The target was an HTH cro/C1-type domain-containing protein.

Target sequence: MAISYKPLWHLLVEREMNKEDLKGAANITSNIVSRMSKNSYVNLESLEKICLALDCRIEDVIEIHRNEVE

Starting nanobody (VHH) binder, numbered sequentially along the chain, as is the target: EVQLLESGGGLVQPGGSLRLSCAASGFTSKDTSTYWVRQAPGKGPEWVSTINPRHGAGYYADSVKGRFTISRDNSKNTLYLQMNSLRAEDTAVYYCAKWVRPSRSRRTVYRGQGTLVTVSS

The predicted pose of the binder on its target:
């Protein structure tokens, strides 16, 4: 799959947050954080919670990679 | 130009209280998050608190929950951190910071020079 949560991890570093801080701030479960660490899908509600808690946009949390030749 | 200026630090006894202020200027966006980070002597920076501008809810690191309260006065473009029941481990330089996205591919953190809080007998 082409989804990556690398933007989110970089955002946490920029704000001096760790994943436990994210979990508490966004009110998301350890399972959601684990899935994002593995670049697995999560529901849109979890993404909404993260964006509201961090006051950021969806592109600050995920990116979609396209690996095909243009 | 963009500026963040912290104030309100000082020396306080354990159990005491302080209120920190962060005045923001030069920002063109309103309702963007400003947050608090601290750095104790000899340690790395640590996120302390963020306020959600939409519903005003504060979020806190576990180490400060129940003792610190973040608030914002949008009319003065000022962020506050009310610190109660202070402990020696709260001794640090406190910074307010603002994360912004000036372009689709760039992100920038603005941070003030900090204000020192010392909790000591």
């Amino acid at each position: 799959m082409a989804i990556s949560y690398k933007p989110l991890w970089h955002l946490l570093v920029e704000r001096e947050m760790n994943k436990e801080d994210l979990k508490g701030a966004a009110n998301i479960t350890s399972n959601i954080v684990s899935r994002m660490s593995k670049n697995s899908y999560v529901n849109l509600e979890s993404l909404e919670k993260i964006c509201l808690a961090l006051d950021c946009r969806i592109e600050d949390v995920i990116e979609i990679h396209r690996n095909e030749v243009e | 130009e963009v500026q963040l200026l912290e104030s309100g630090g000082g020396l306080v006894q354990p159990g005491g209280s302080l209120r920190l202020s962060c005045a923001a200027s030069g920002f063109t966006s309103k309702d963007t998050s400003t947050y608090w980070v601290r750095q104790a002597p000899g340690k790395g920076p640590e996120w302390v608190s963020t306020i959600n501008p939409r519903h005003g809810a504060g979020y806190y690191a576990d180490s400060v929950k129940g003792r610190f309260t973040i608030s914002r006065d949008n009319s003065k473009n000022t962020l506050y951190l009310q610190m109660n029941s202070l402990r020696a481990e709260d001794t640090a330089v406190y910074y307010c910071a603002k994360w912004v996205r000036p372009s689709r591919s760039r992100r920038t953190v603005y941070r003030g020079q900090g204000t020192l809080v010392t909790v000591s007998s």

Every structure and every effect on binding described here was computed, not measured in an experiment.

## Design 1: Thr50→Val, Arg101→Phe

In the starting binder, the first incumbent, Thr50 in CDR2 grazed target Ala53. Arg101 in CDR3 packed against target Asp60 and formed a salt bridge with it, while lying near the like-charged target Arg57. With Thr50→Val and Arg101→Phe in place, the variant was predicted to be the poorer binder, and the incumbent stayed. No reliable pose emerged. Phenylalanine cannot form a salt bridge, a plausible cost, but either mutation could have been responsible.

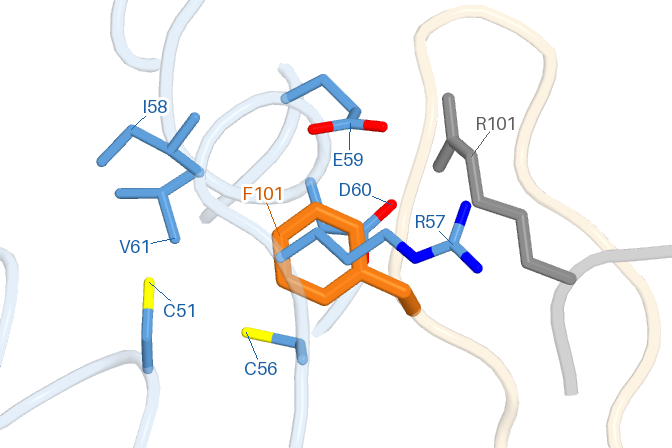
Arg101→Phe, overlaid on the earlier pose near target Arg57, Glu59 and Asp60, with the old side chain gray, the new one orange and target residues blue. In every panel, a dashed line is a polar contact in that particular model; some don't hold up in repeat predictions, and the text doesn't count them.

## Design 2: Ser33→Ala, Arg54→Gln

Binder Ser33 in CDR1 lay against target Asp55 and made a backbone hydrogen bond to it, while Arg54 in CDR2 rested on target Leu52. On evaluation, the double mutant was predicted to bind more strongly, and it became the incumbent.

Ala33 kept the packing without the hydrogen bond, and Gln54 made no lasting contact. Elsewhere, binder Asp31 gained a salt bridge to target Arg57, binder Tyr59 reached target Leu52, and binder Trp47 traded packing against target Glu16 for Ala25. The benefit may have come from this wider resettling.

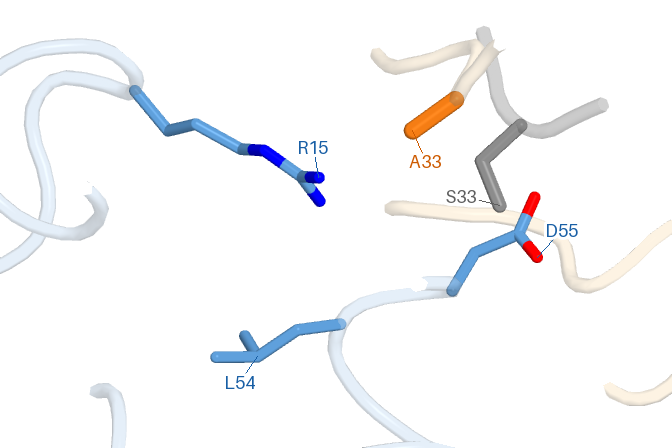
Ser33→Ala beside target Arg15, Leu54 and Asp55.

## Design 3: Ala33→Ile, Arg107→Asn

Binder Ala33 sat against target Asp55, and Arg107 in CDR3 formed a salt bridge with target Asp60 in this incumbent. The change to isoleucine and asparagine hurt predicted binding badly and was dropped. The complex could not be modelled with confidence. A branched side chain may have crowded Asp55, or neutral asparagine may have been a poor partner for the acidic surface.

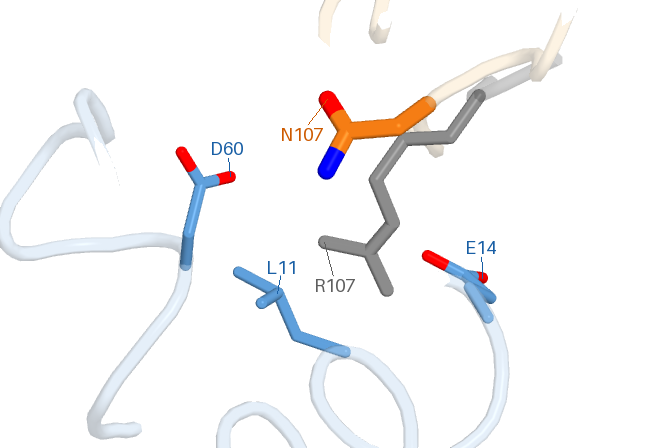
Arg107→Asn, overlaid on the earlier pose near target Leu11, Glu14 and Asp60.

## Design 4: Asn52→Tyr, Tyr59→Lys, Arg101→Lys

In the binder's CDR2, Asn52 hydrogen-bonded to the backbone of target Leu52, and Tyr59 covered target Ala25, Leu52 and Ala53. Binder Arg101 paired with target Asp60. Carrying all three mutations, the binder formed a far weaker predicted interaction than the incumbent, which was retained.

There was no trustworthy pose to inspect. Lys101 preserved the positive charge, so suspicion fell more on the bulky ring introduced at position 52 and the charge placed against a nonpolar patch at position 59.

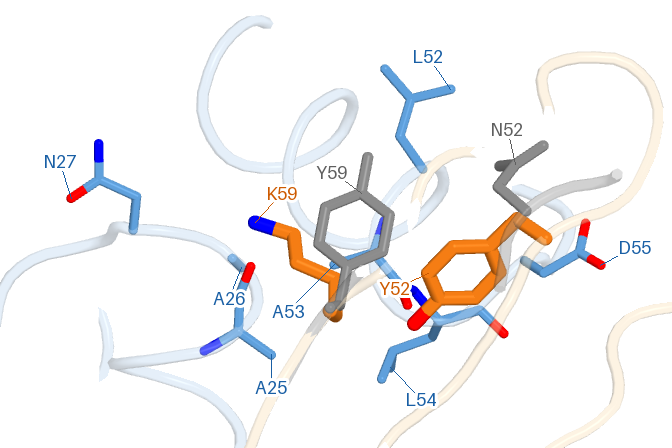
Asn52→Tyr and Tyr59→Lys, overlaid on the earlier pose near target Ala25, Leu52, Ala53 and Asp55.

## Design 5: Tyr59→Lys, Arg104→Tyr

Binder Tyr59 lay across the helical target residues Ala25, Leu52 and Ala53, whereas Arg104 in CDR3 only brushed target Glu59. The variant's predicted affinity decreased sharply, and neither mutation was kept. Its placement was uncertain, but a second large loss involving Lys59 suggested that this patch preferred a broad aromatic ring to a flexible, charged chain. Neither design tested that mutation alone.

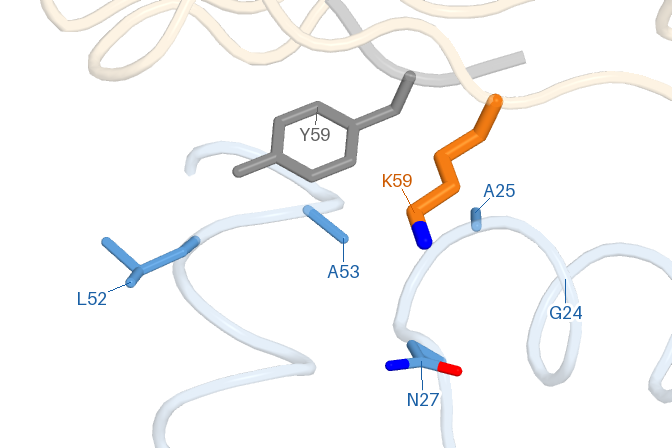
Tyr59→Lys near target Ala25, Leu52 and Ala53.

## Design 6: Asp31→Thr, Arg107→Glu

Both original residues made salt bridges: binder Asp31 in CDR1 with target Arg57, and binder Arg107 with target Asp60. In models of the complex, the variant bound less favorably than the incumbent and was set aside. No dependable geometry was obtained. Electrostatics offered a likely explanation, since threonine removed a complementary charge and glutamate brought a negative one toward an acidic region.

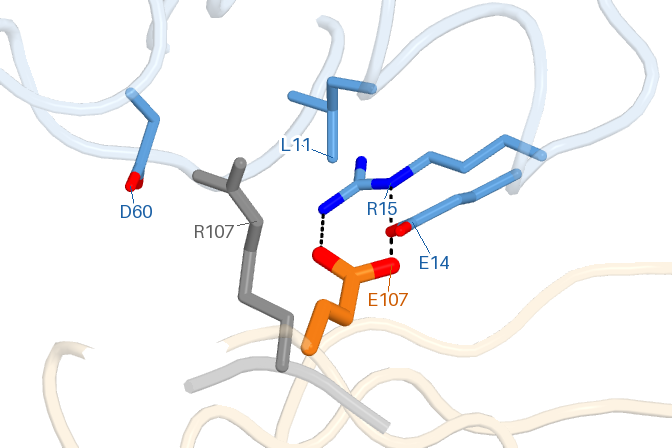
Arg107→Glu near target Glu14, Arg15 and Asp60.

## Design 7: Thr32→His, Pro53→Ser, Arg106→Ser

Binder Thr32 in CDR1 skimmed target Asp55, Pro53 in CDR2 packed against the same residue, and Arg106 in CDR3 had no stable partner. Once these mutations were made, the incumbent was predicted to be outperformed by a wide margin, and all three were carried forward.

Ser53 formed hydrogen bonds to target Asp55, including a backbone bond, and binder Trp99 gained packing against target Glu14. His32 remained marginal and Ser106 stayed unengaged. Serine offers a hydroxyl and a backbone NH, both absent from proline and both suited to an aspartate. That made position 53 the likeliest source of the gain, although no variant isolated it.

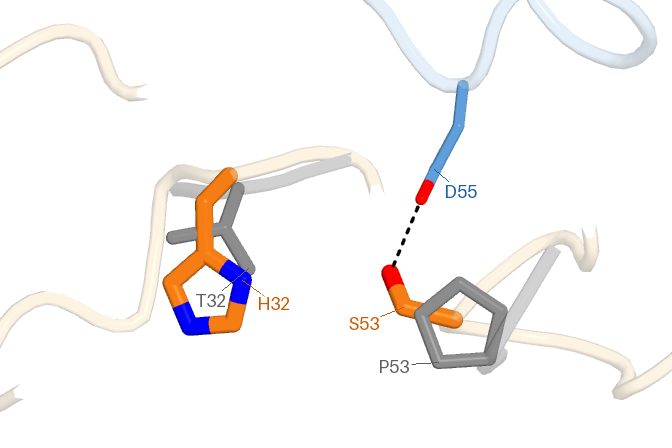
Pro53→Ser and Thr32→His beside target Asp55.

## Design 8: Thr50→Arg, Trp99→Asp

Binder Thr50 lightly touched target Ala53 and Asp55. Trp99 in CDR3 spread over target Leu11, Glu14, Arg15 and Asp60 and hydrogen-bonded to Glu14. When evaluated, this binder was predicted to bind far more weakly than the incumbent and was discarded.

No convincing pose was found. Aspartate probably failed to replace the large indole surface while adding a negative charge near target carboxylates. A long arginine at position 50 may also have been hard to accommodate.

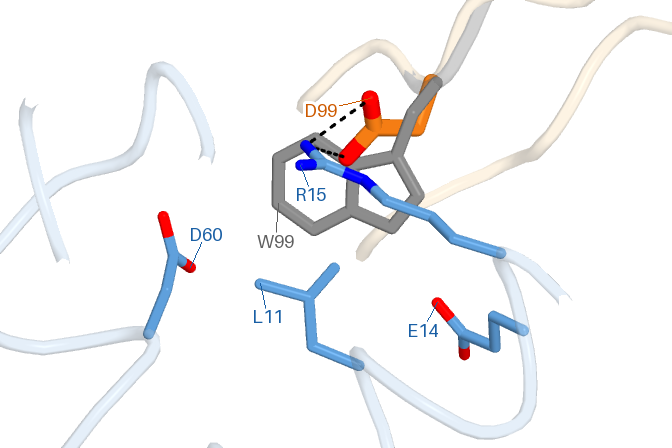
Trp99→Asp among target Leu11, Glu14, Arg15 and Asp60.

## Design 9: Tyr35→Asn, Asn52→Tyr

Binder Tyr35 in CDR1 leaned on target Arg15, and binder Asn52 bonded to the backbone of target Leu52. Exchanging the two residue types greatly hurt predicted binding, so the incumbent stood. The binding geometry was unresolved. Asn35 may have been too short to pack against Arg15, and Tyr52, again part of a large loss, may have been too bulky to preserve the hydrogen bond.

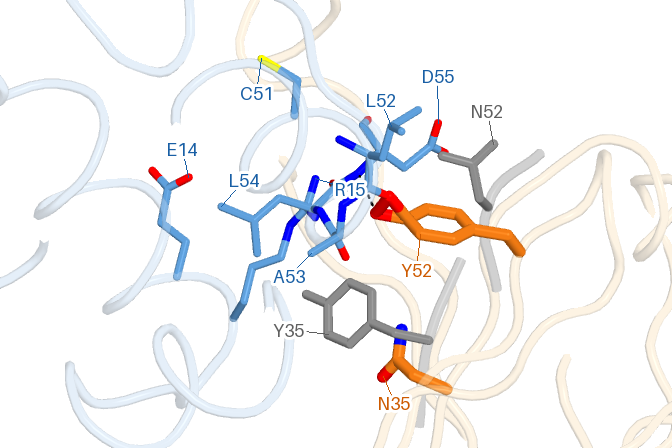
Asn52→Tyr and Tyr35→Asn near target Arg15, Leu52 and Asp55.

## Design 10: Ser105→Thr, Thr108→Val

Neither Ser105 nor Thr108, both in the binder's CDR3, held a consistent contact with the target. Carrying threonine and valine there, the binder formed a predicted interaction that roughly matched the incumbent's, and the mutations were not adopted. The new residues were equally unengaged, which probably explained the tolerance. Binder Arg107, which in this incumbent bridged to both target Glu14 and Asp60, lost its Glu14 bridge at no evident cost.

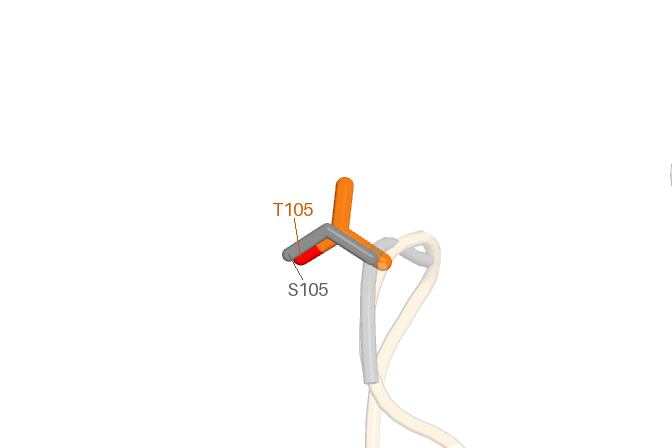
Ser105→Thr, with no target residue near enough to be drawn.

## Design 11: Ile51→Tyr, Asn52→Gln

Binder Ile51 in CDR2 made only glancing contact with target Asp55, while its neighbor Asn52 bonded to the backbone of target Leu52. The variant's computed affinity was approximately maintained, leaving the incumbent in place.

Tyr51 stayed peripheral. Gln52 kept the hydrogen bond and added packing against target Leu52 and Asp55. Set beside the Tyr52 designs, this suggested that an amide suited the position, with some latitude in length.

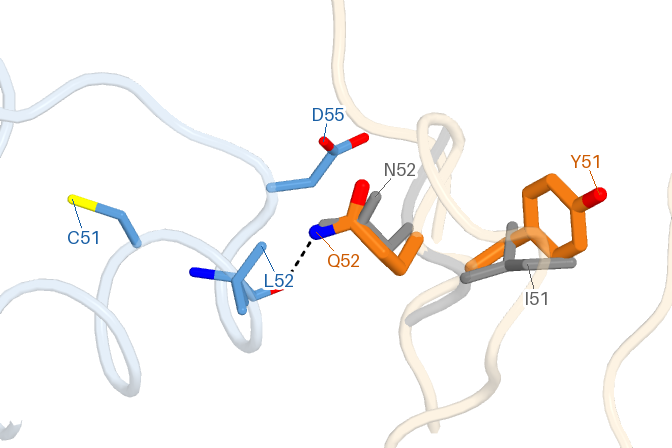
Asn52→Gln and Ile51→Tyr near target Cys51, Leu52 and Asp55.

## Design 12: Ala33→Lys, Arg101→Phe

Binder Ala33 packed against target Asp55, and binder Arg101 paired with target Asp60 close to target Arg57. In the modelled complex, the double mutant bound much less favorably than the incumbent and was rejected.

Lys33 gained a salt bridge to Asp55, and Phe101 lay against Arg57, but the bridge to Asp60 was gone. Binder Asp31 also lost its bridge to Arg57, and binder Trp99 lost its hydrogen bond and packing with target Glu14. The new charge pair apparently could not repay the disruption around it.

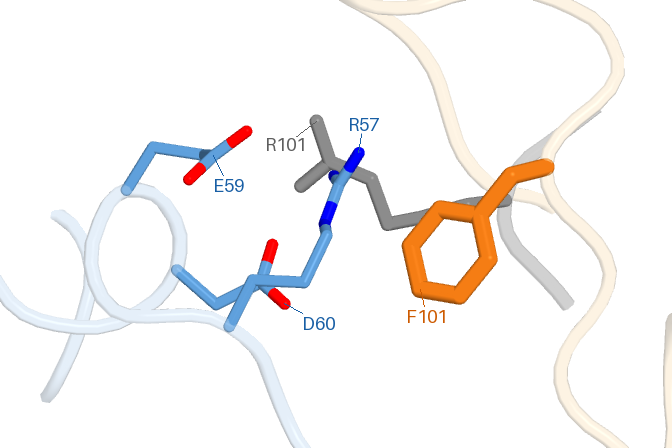
Arg101→Phe near target Arg57, Glu59 and Asp60.

## Design 13: Tyr59→Ile, Arg107→Tyr

Binder Tyr59 spanned target Ala25, Leu52 and Ala53, and binder Arg107 bridged to target Glu14 and Asp60. Against a variant with both replaced, the incumbent was predicted to remain by far the better binder, and it was kept.

Ile59 reached only Ala53, and Tyr107 packed against Glu14 without either salt bridge. Binder Lys65 lost its hydrogen bond to the backbone of target Gly24, and binder Trp99 lost its hold on Glu14. Hydrophobicity without the ring's reach may have been insufficient at position 59, though Tyr107 could also have disturbed Trp99.

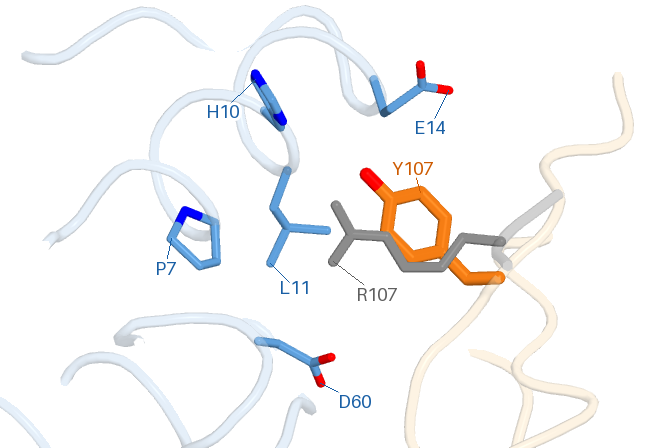
Arg107→Tyr near target His10, Leu11, Glu14 and Asp60.

## Design 14: Thr50→Val, Arg107→Asn

Binder Thr50 sat just within reach of target Ala53 and Asp55, while binder Arg107 paired with target Glu14 and Asp60. The variant's predicted affinity fell steeply, and it was not carried forward.

Val50 grazed target Arg15 and Ala53, and Asn107 made no persistent contact, although binder Thr108 gained a hydrogen bond to Glu14. Losing the salt bridges with no packing in their place may have been costly, as may losing the threonine hydroxyl. Each mutation had appeared in an earlier losing design, so the blame could not be divided.

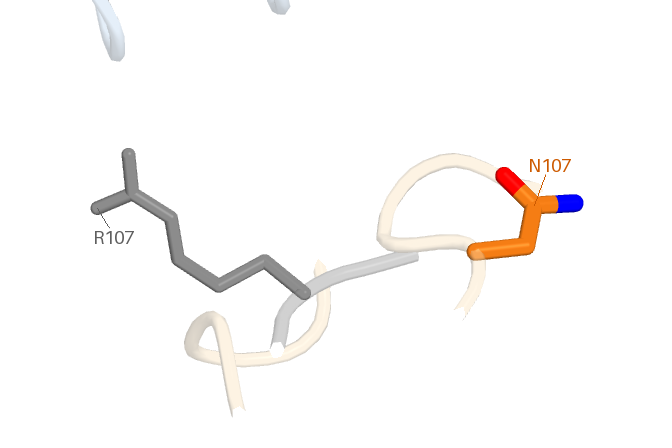
Arg107→Asn, with the old binder overlaid on the new pose and no target residue close enough to be drawn.

## Design 15: Arg101→Lys, Arg107→Ile

Both binder arginines formed salt bridges with target Asp60. Arg107 also paired with target Glu14, and Arg101 lay near target Arg57. The double change was about neutral for predicted binding, and the incumbent stayed.

Lys101 kept the Asp60 bridge without the close approach to Arg57. Ile107 packed against Glu14, while binder Trp99 lost its packing there. The salt bridges from position 107 thus seemed dispensable in this setting, perhaps because isoleucine's packing or reduced repulsion at position 101 compensated.

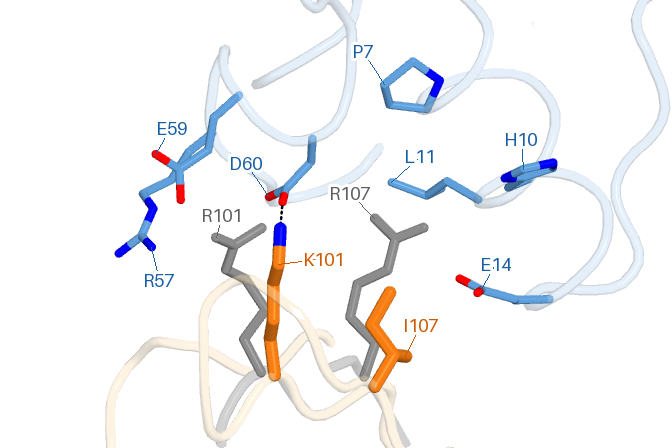
Arg101→Lys and Arg107→Ile near target Leu11, Glu14, Arg57 and Asp60.

## Design 16: Thr34→Ser, His55→Thr

Binder Thr34 in CDR1 had no regular target contact, and binder His55 in CDR2 only brushed target Leu52. Carrying both mutations, the binder formed a stronger predicted interaction than the incumbent and replaced it. Neither Ser34 nor Thr55 engaged the target steadily, so the contacts did not explain the gain.

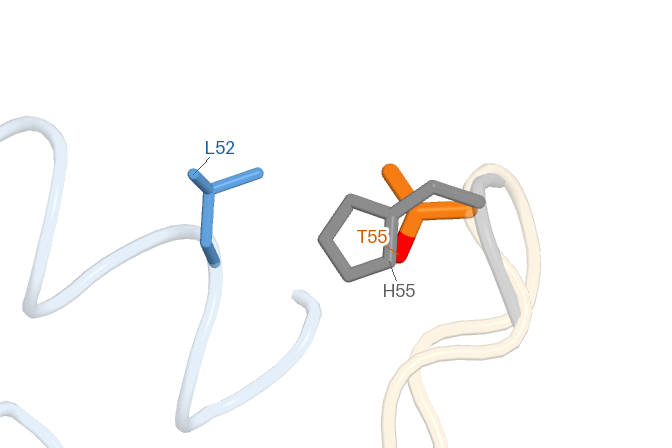
His55→Thr near target Leu52.

## What the predictions favored

Design 16 was the best overall, with a confidently modelled interface and far better predicted binding than the start. It carried Thr32→His, Ser33→Ala, Thr34→Ser, Pro53→Ser, Arg54→Gln, His55→Thr and Arg106→Ser.

Final sequence: EVQLLESGGGLVQPGGSLRLSCAASGFTSKDHASYWVRQAPGKGPEWVSTINSQTGAGYYADSVKGRFTISRDNSKNTLYLQMNSLRAEDTAVYYCAKWVRPSRSSRTVYRGQGTLVTVSS

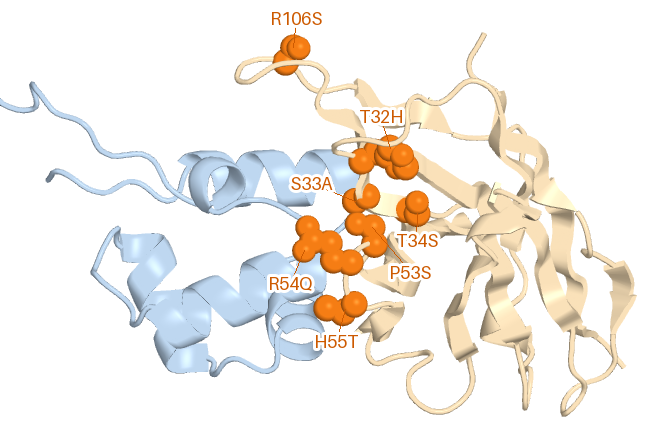
The whole final complex, with the target pale blue, the binder pale orange and side chains that differ from the start as orange spheres.

Because mutations always came in groups, the preferences at single positions remained inferences. The predictions favored keeping the binder's aromatic residues: Trp99 over target Leu11, Glu14, Arg15 and Asp60, Tyr59 over target Ala25, Leu52 and Ala53, and Tyr35 against target Arg15. Around the target's loop residue Asp55, they favored a small residue at binder position 33, a hydrogen-bonding serine at 53, and an amide at 52 to reach the backbone of target Leu52.

The favored charges were binder Asp31 opposite target Arg57, and arginine or lysine at binder position 101 opposite target Asp60. Binder Arg107 suited target Glu14, although isoleucine was tolerated alongside Lys101. The binder's framework supplied contacts that were never varied: Val37, Pro45 and Trp47 around target Glu16, and Lys65 at target Gly24.

The predictions disfavored binders with bulky residues at 33, tyrosine at 52, phenylalanine at 101, or asparagine, glutamate or tyrosine at 107, along with those that replaced Thr50 or gave up the rings at 35, 59 or 99.